# Antibody Fv design against a Sphingomonadales MarR family transcriptional regulator

Target sequence: MTILDDVERFVSRLSPEPVCDDCIAEKLGLSVRQHANHKTRELAGSNGFERRKDPCSLCGGVTKLVIRRH

Starting Fv, numbered sequentially along each chain: VH: EVQLQQSGAELVKPGASVKLSCKASGYTSPLSDDHWVKQRPGRGLEWIGRIVPFVDWIKYNLKFKSKATLTVDKPSSTAYMQLSSLTSEDSAVYYCARLIYIGGHFKMYWGQGTTLTVSS VL: QAVVTQESALTTSPGETVTLTCRSSTGAIGDDQSVNWVQEKPRHLFTGLIGGRSNRMPGVPARFSGSLIGNKAALTITGAQTEDEAIYFCALQENAPMVFGGGTKLTVL

A model of the two together, with the target as the first chain:
Amino acid sequence: MTILDDVERFVSRLSPEPVCDDCIAEKLGLSVRQHANHKTRELAGSNGFERRKDPCSLCGGVTKLVIRRH
Amino acid sequence: EVQLQQSGAELVKPGASVKLSCKASGYTSPLSDDHWVKQRPGRGLEWIGRIVPFVDWIKYNLKFKSKATLTVDKPSSTAYMQLSSLTSEDSAVYYCARLIYIGGHFKMYWGQGTTLTVSS
Amino acid sequence: QAVVTQESALTTSPGETVTLTCRSSTGAIGDDQSVNWVQEKPRHLFTGLIGGRSNRMPGVPARFSGSLIGNKAALTITGAQTEDEAIYFCALQENAPMVFGGGTKLTVL
């Protein structure tokens, strides 16, 4: 299983609710060099994945860089 | 509307354990966070920890990591907090609070509190 | 751990506008942080007022508003009422944990 696969599954399980890069990194135990935002940028734009600035559904952050799957 | 009903007051002896409960009714969301908070007179509010049942994600305040254990019974929508090795410092009112994500907004709902008295 | 600081007490009069503030020891409160405001009335009655930053809870009067002012979060009561006499806590959250301020006792005379 790759980190990208883990991120894809986590975001997909929460569909359609948005989750921020910081929550993804913390929940999946990602290091700084693994960078959740690189994985969410790789997912975005296909297969129903969309990135935007919105409240995160998990952490309560108001203006977060989030990803969701339609 | 969301309502949180907490279990009744407890009088316990030092060294014992206690399990407090918080049952939710009304709207429930898979992404709800169950938070627990301690209040002692004149000392404000201390966050104990939270659990997100849908993703099995638990976080503790380090101060409480060896004192409190958070669980949820998902079918009954009931959150639990067990406090172990009780001392007089554990005498307080304990609240559950539920943070619910609705329509892009967070709503915070509070239980009525459970008074715990630890006395010899 | 961040320390969240609030005024310990404020006094106002019915009809006046009062602003309660909430400051973090780690710096300015940013757009990415959630600020929740909670009212405590006698007999441990806790009511959520503001969620996220500015979202009023259902049933909360429009005189309550939440905002960011400079480096702080603020709760403004426009036209204070005698029933607004209470203790007000802010709770700051980013990813967890939640950190509470010490609470502001608001007196309305």
């Amino acid at each position: 299983m790759t980190i990208l696969d883990d991120v894809e599954r986590f975001v997909s399980r929460l569909s359609p609710e948005p989750v921020c890069d910081d929550c993804i990194a913390e929940k999946l135990g990602l290091s700084v060099r693994q960078h959740a935002n690189h994985k969410t940028r790789e997912l975005a734009g296909s297969n129903g994945f969309e990135r935007r600035k919105d409240p995160c559904s998990l952490c309560g952050g108001v203006t977060k860089l989030v990803i969701r799957r339609h | 509307e969301v309502q949180l009903q907490q279990s009744g007051a407890e009088l316990v002896k030092p060294g014992a354990s206690v399990k407090l409960s918080c049952k939710a009714s009304g709207y429930t969301s898979p992404l709800s966070d169950d938070h627990w908070v301690k209040q002692r007179p004149g000392r404000g509010l201390e966050w104990i920890g939270r659990i997100v049942p849908f993703v099995d994600w638990i976080k503790y305040n380090l101060k409480f990591k060896s004192k409190a254990t958070l669980t949820v019974d998902k079918p009954s929508s009931t959150a639990y907090m067990q406090l172990s090795s009780l001392t007089s410092e554990d005498s307080a009112v304990y609240y559950c609070a539920r943070l619910i994500y609705i329509g892009g907004h967070f709503k915070m709902y509070w239980g009525q509190g459970t008074t715990l008295t630890v006395s010899s | 751990q961040a320390v969240v600081t609030q005024e310990s007490a404020l006094t106002t009069s019915p009809g006046e506008t009062v602003t309660l503030t909430c400051r973090s020891s780690t710096g300015a409160i940013g757009d990415d942080q959630s600020v929740n405001w909670v009212q405590e009335k006698p007999r441990h009655l806790f009511t959520g007022l503001i969620g996220g930053r500015s979202n009023r809870m259902p049933g909360v009067p429009a005189r309550f508003s939440g905002s960011l002012i400079g480096n702080k979060a603020a709760l403004t009561i426009t036209g204070a009422q005698t029933e607004d006499e209470a203790i007000y806590f802010c709770a700051l959250q980013e990813n967890a944990p939640m950190v509470f301020g010490g609470g502001t006792k608001l007196t309305v005379l």

All structures and binding outcomes here are computational predictions, not measurements.

## Round 1: VH K59N and VL G52T/N95E

VH K59, in CDR-H2, forms a salt bridge with target E26. VL G52 grazes target V62, and VL N95 lies loosely against D22, E26, C59 and K64. Following these mutations, predicted binding is reduced, and the starting design remains the current lead. No reliable pose emerges. Losing the salt bridge while adding an acid near D22 and E26 may be unfavorable, but the effects cannot be separated.

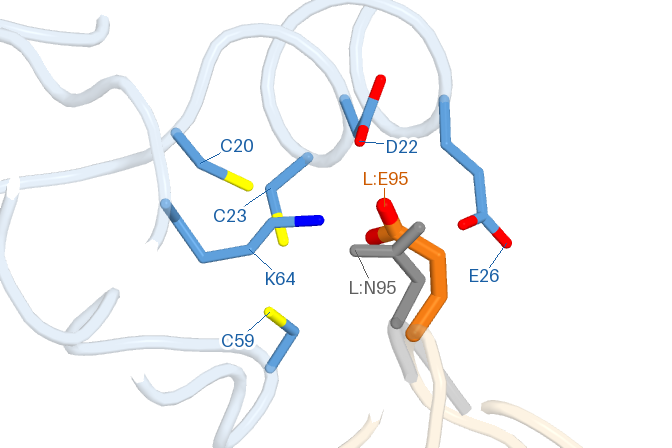
VL N95E near target D22, E26, C59 and K64, with the old side chain gray, the new one orange and the target blue. Each close-up shows one of several predicted models, with close polar atoms joined by dashes; only those that persist from model to model count as bonds in the text.

## Round 2: VH F106W and VL R53T

VH F106, in CDR-H3, rests on target loop residues S57 and G60, while VL R53, in CDR-L2, leans on V62. Once both are mutated, the Fv is expected to grip more loosely than the current lead. Its placement becomes uncertain. A larger ring could crowd the loop, or threonine could fall short of V62.

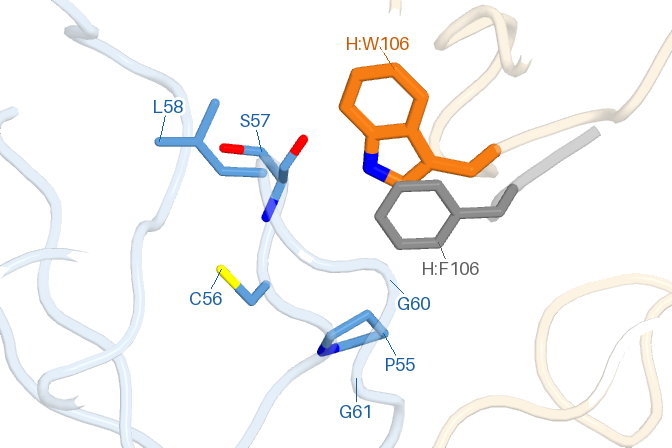
VH F106W beside target P55, S57 and G60.

## Round 3: VL D32S/G52A

VL D32, in CDR-L1, skims target G61 through K64, and VL G52 brushes V62. After D32S/G52A, the modelled hold is looser than the current lead's. There is no dependable pose, and such faint original contacts do not explain the loss.

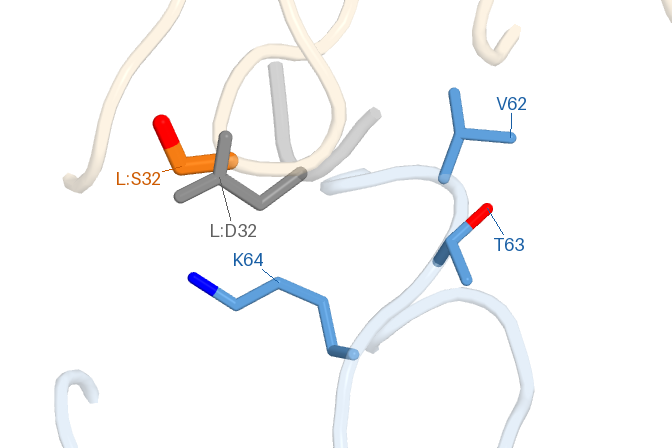
VL D32S near target V62, T63 and K64.

## Round 4: VH V55W and VL Q93V

VH V55 sits against target F10 and K27, with a backbone hydrogen bond to K27. VL Q93, in CDR-L3, touches target C59 and hydrogen-bonds to its backbone. Predicted binding after this pair is greatly reduced, and the pose is unresolved. Tryptophan may be too bulky between the helices, and valine lacks glutamine's hydrogen-bonding amide; either could be responsible.

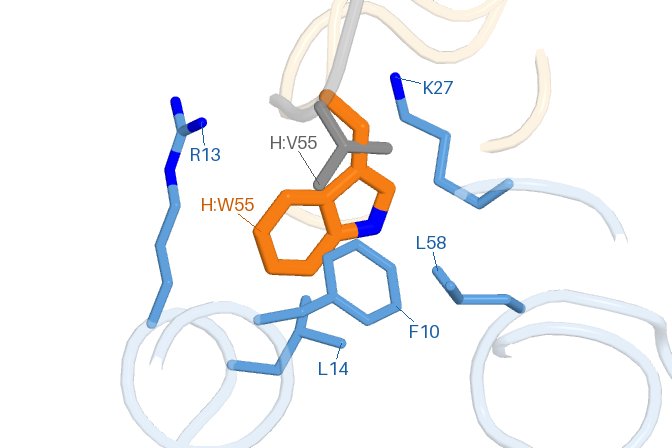
VH V55W among target F10, L14 and K27.

## Round 5: VL Q33I

VL Q33, in CDR-L1, only grazes target V62. Following Q33I, computed binding is essentially unaltered, so the current lead stays. Isoleucine is similarly peripheral, suggesting that this side chain contributes little. VL D32 gains a backbone hydrogen bond with V62, while VH F54 stops resting against target R13.

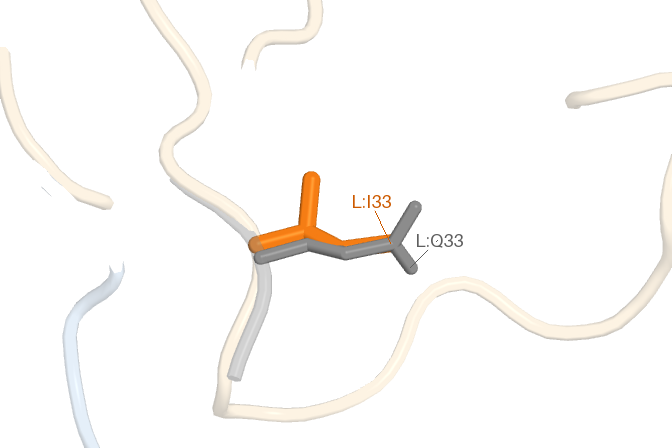
Close-up of VL Q33I.

## Round 6: VL S34I

VL S34, in CDR-L1, lies against target G60. Once it becomes isoleucine, the predicted grip is looser than the current lead's, with no trustworthy pose. Glycine lets a partner approach the target backbone closely, and a branched side chain probably obstructs that approach.

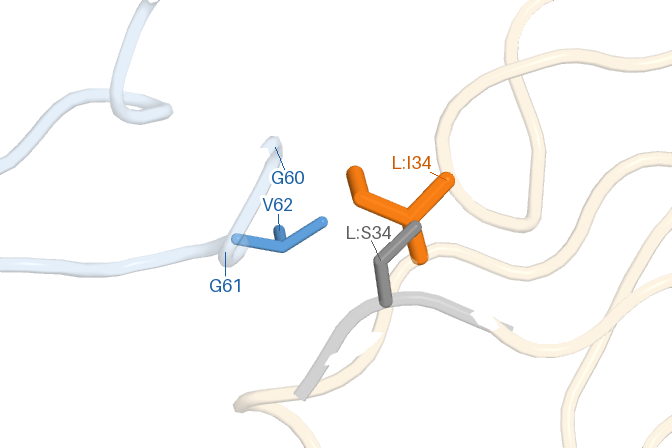
VL S34I facing target G60, G61 and V62.

## Round 7: VH G104L

VH G104, in CDR-H3, just reaches target P55. After G104L, the Fv is predicted to hold on far more loosely than the current lead, and no pose is well supported. There may be no room for leucine, or CDR-H3 may need a backbone shape that glycine permits.

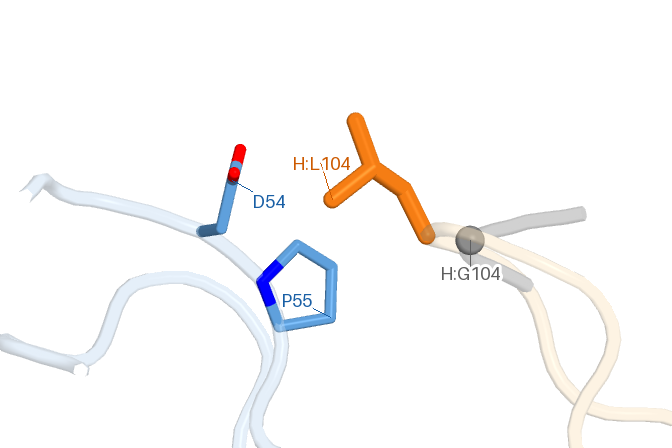
VH G104L near target D54 and P55.

## Round 8: VH F54L

VH F54, in CDR-H2, covers target helix residues R13 and L14, and its backbone hydrogen-bonds to R13. Computed binding after F54L is improved, and this becomes the current lead. Leucine keeps the hydrogen bond and the L14 contact, although packing against R13 and the hydrogen bond from VH V55 to K27 are lost. A smaller aliphatic group may fit the helix more comfortably; the contacts alone do not explain the gain.

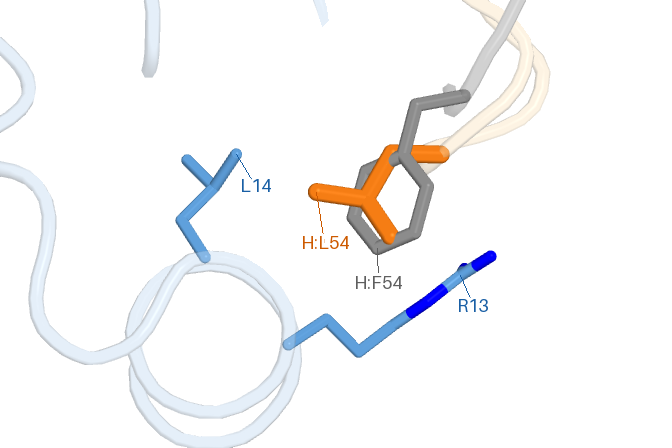
VH F54L against target R13 and L14.

## Round 9: VL N95E

VL N95, in CDR-L3 and lightly touching target D22, E26, C59 and K64, is now mutated alone. Following N95E, predicted binding is reduced, and the mutation is dropped. Glutamate finds no stable partner, perhaps because D22 and E26 repel it. VL D31 also loses its backbone hydrogen bonds with target V62 and T63, while VL D32 gains one with V62.

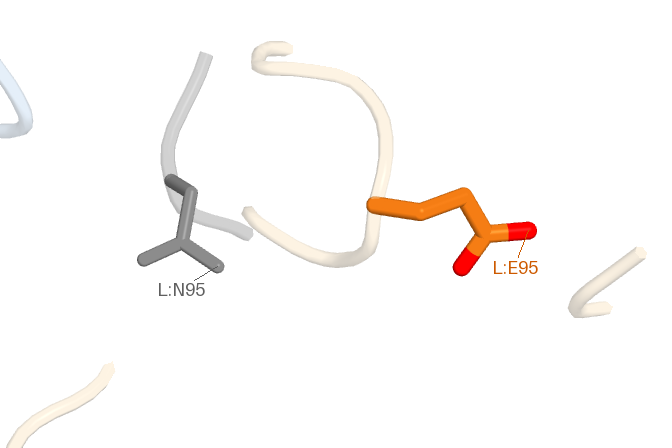
Close-up of VL N95E, with the earlier Fv laid onto the new pose.

## Round 10: VL R53T

VL R53 rests against target V62. Once R53T is made alone, the Fv is expected to grip far more loosely than the current lead. The pose is uncertain, suggesting that in this background the long arginine side chain helps steady the target loop.

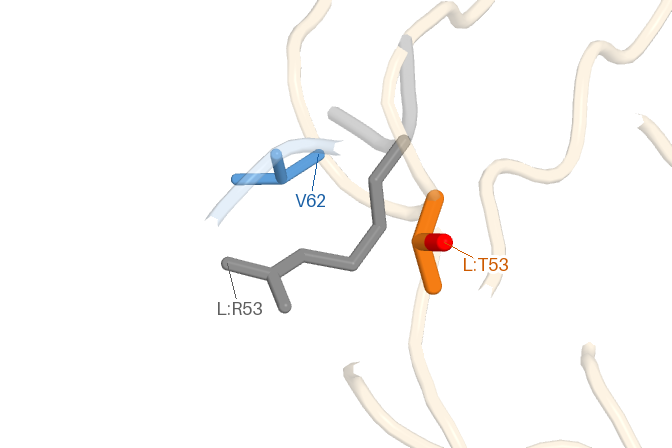
VL R53T near target V62.

## Round 11: VH P30R/Y101F and VL R53T

VH P30, in CDR-H1, has no lasting target contact. VH Y101, in CDR-H3, lies on target E17, P18 and S57, and VL R53 on V62. After these mutations, the modelled hold is tighter than the current lead's, and all three are carried forward.

VH R30 hydrogen-bonds to the backbone of target R13 and S15, where a helix ends and exposed carbonyls would suit arginine. VH F101 keeps tyrosine's contacts and adds P55. VL T53 only brushes V62, but VL D31 gains side-chain contact and a hydrogen bond with T63, and VL Q33 pairs with the V62 backbone. Since R53T alone was harmful, the VH mutations probably compensate, though neither is isolated.

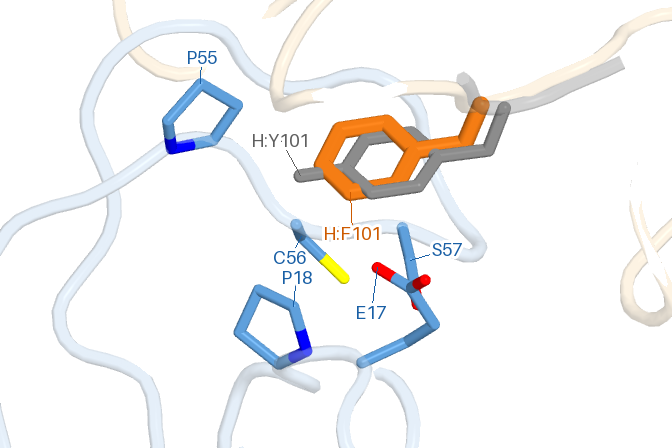
VH Y101F among target E17, P18, P55 and S57.

## Round 12: VL D32G

VL D32 skims target G61 through K64. Predicted binding after D32G is about unchanged, and the mutation is not kept. Glycine makes the same light contacts, so the carboxylate appears dispensable here. VH F106 picks up target L58 as VH F101 lets go of E17.

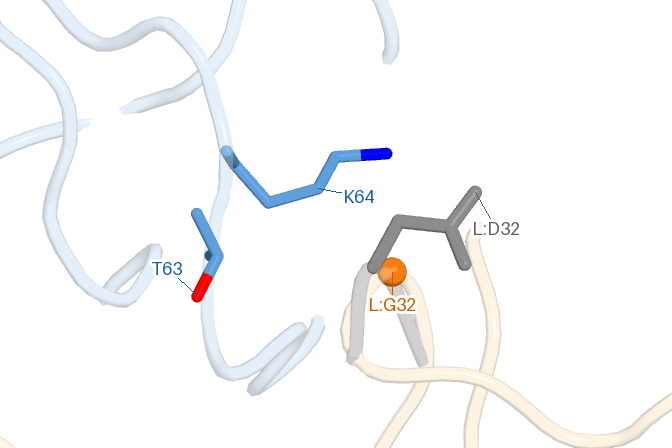
VL D32G near target T63 and K64.

## Round 13: VL S34D

In the current lead, VL S34 touches target G60 and hydrogen-bonds to its backbone. Following S34D, computed binding is sharply reduced, with no reliable pose. Aspartate is larger than serine and charged, probably a poor match for a tight space lined with backbone carbonyls.

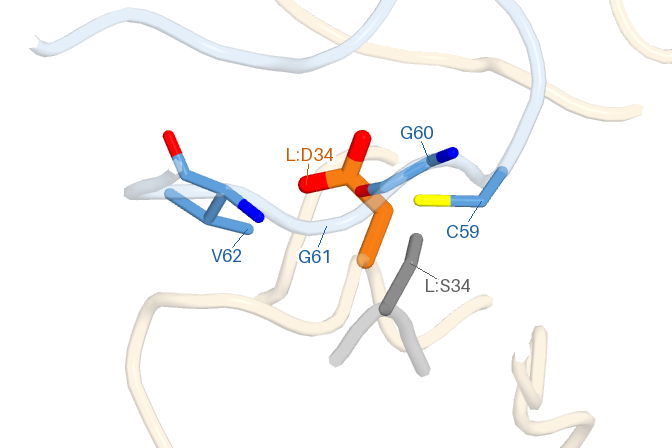
VL S34D facing target C59 through V62.

## Round 14: VH R50V/F101G/F106W

VH R50, in CDR-H2, hydrogen-bonds to the backbone of target L58. VH F101 covers E17, P18, P55 and S57, and VH F106 covers S57 and G60. Once all three are mutated, the predicted grip is far looser than the current lead's, and the placement is unresolved. Removing a hydrogen-bond donor and one ring while enlarging another may undermine recognition of the loop, but no single mutation can be blamed.

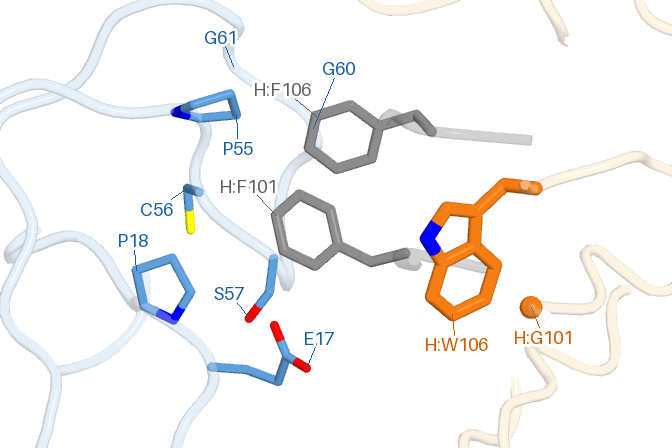
VH F101G/F106W near target E17, P18, P55, S57 and G60.

## Round 15: VH L54Y

VH L54 touches target L14 and makes a backbone hydrogen bond to R13. After L54Y, the Fv is expected to hold on far more loosely than the current lead. Tyrosine keeps those contacts, lies against R13 and adds a hydrogen bond to its backbone, and VH F106 reaches L58. However, VH R30 loses its hydrogen bond to R13, VL S34 loses its bond to G60, and VH F101 leaves P18. The longer side chain may compete with R30 and shift the whole Fv.

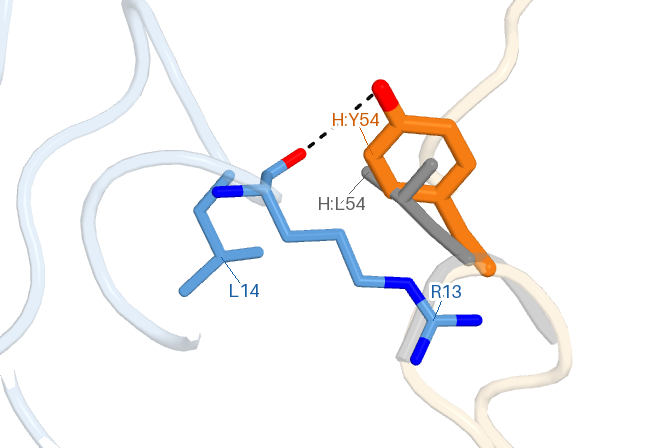
VH L54Y against target R13 and L14.

## Round 16: VH F106A

VH F106 rests on target S57 and G60. Modelled binding after F106A is greatly reduced, and no dependable pose remains. The ring probably supplies a flat surface for this stretch of loop that a methyl group cannot replace.

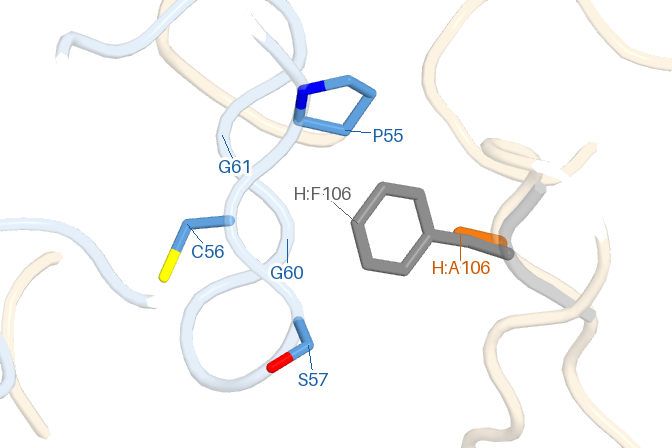
VH F106A beside target P55, S57 and G60.

## Round 17: VL S34G

VL S34 lies against target G60 and hydrogen-bonds to its backbone. Following S34G, predicted binding is enhanced, giving a new current lead. Glycine only brushes G60 through V62, while VL Q93 now settles against G60. Together with the isoleucine and aspartate results, this suggests that room for the loop matters more than serine's hydrogen bond.

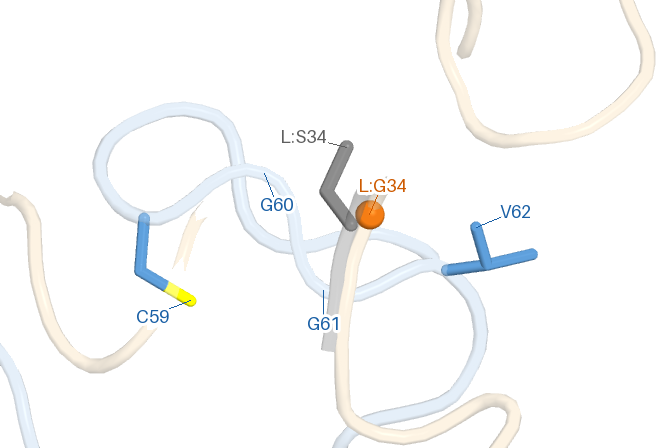
VL S34G facing target C59 through V62.

## Round 18: VH D33T/V52I

VH D33, in CDR-H1, and VH V52, in CDR-H2, each graze target L58. Once D33T/V52I is made, the Fv is predicted to grip more tightly than the current lead, and both mutations are kept. I52 now nestles against L58, while T33 has no steady contact. Fuller nonpolar packing and removal of a charge near leucine could each help. The gain comes despite VH R50 losing its hydrogen bond to L58, VL Q93 withdrawing from C59 and G60, and VH R30 nearing the like-charged R13.

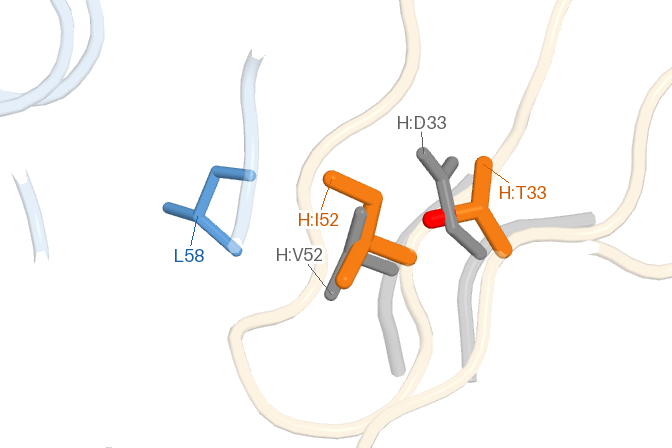
VH D33T/V52I beside target L58.

## What the predictions favor

The best design carries VH P30R/D33T/V52I/F54L/Y101F and VL S34G/R53T. It is predicted to bind far better than the start, with a confidently modelled interface.

Final sequence: VH: EVQLQQSGAELVKPGASVKLSCKASGYTSRLSTDHWVKQRPGRGLEWIGRIIPLVDWIKYNLKFKSKATLTVDKPSSTAYMQLSSLTSEDSAVYYCARLIFIGGHFKMYWGQGTTLTVSS VL: QAVVTQESALTTSPGETVTLTCRSSTGAIGDDQGVNWVQEKPRHLFTGLIGGTSNRMPGVPARFSGSLIGNKAALTITGAQTEDEAIYFCALQENAPMVFGGGTKLTVL

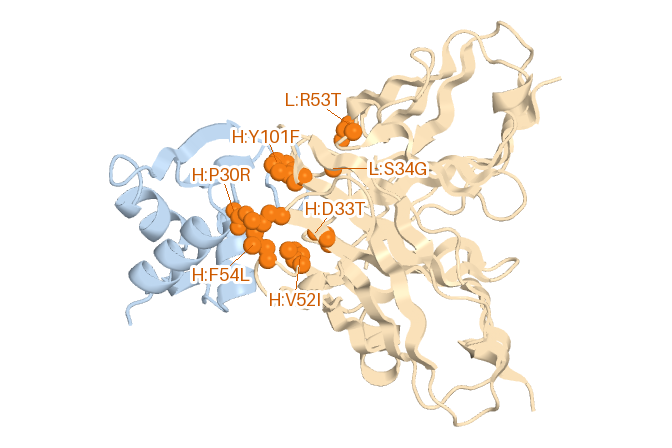
The final complex, with the target pale blue, the Fv pale orange and the mutated side chains as orange spheres.

On the target's helices, the predictions favor moderate aliphatic side chains, with VH L31, L54 and V55 gathered around L14 and V55 also meeting F10. VH R30 supplies hydrogen bonds to the R13 and S15 backbone. VH W57 spans C23, E26, K27 and L58, although it was never varied, and VH K59 provides the positive partner for E26.

On the target's P55 to T63 loop, they favor phenylalanine at VH 101 and 106 around S57, and nonpolar packing on L58 from VH I52. Glycine suits VH 104 and VL 34, the latter forming a backbone hydrogen bond with G60 in the final design. VL D31 and Q33 pair with the backbone of the V62 and T63 stretch.

The predictions disfavor tyrosine at VH 54, added bulk at VH 104, bulk or negative charge at VL 34, loss of the VH 106 ring, and glutamate at VL 95 near target D22 and E26. VL R53T is favorable only as part of a combination with VH P30R/Y101F.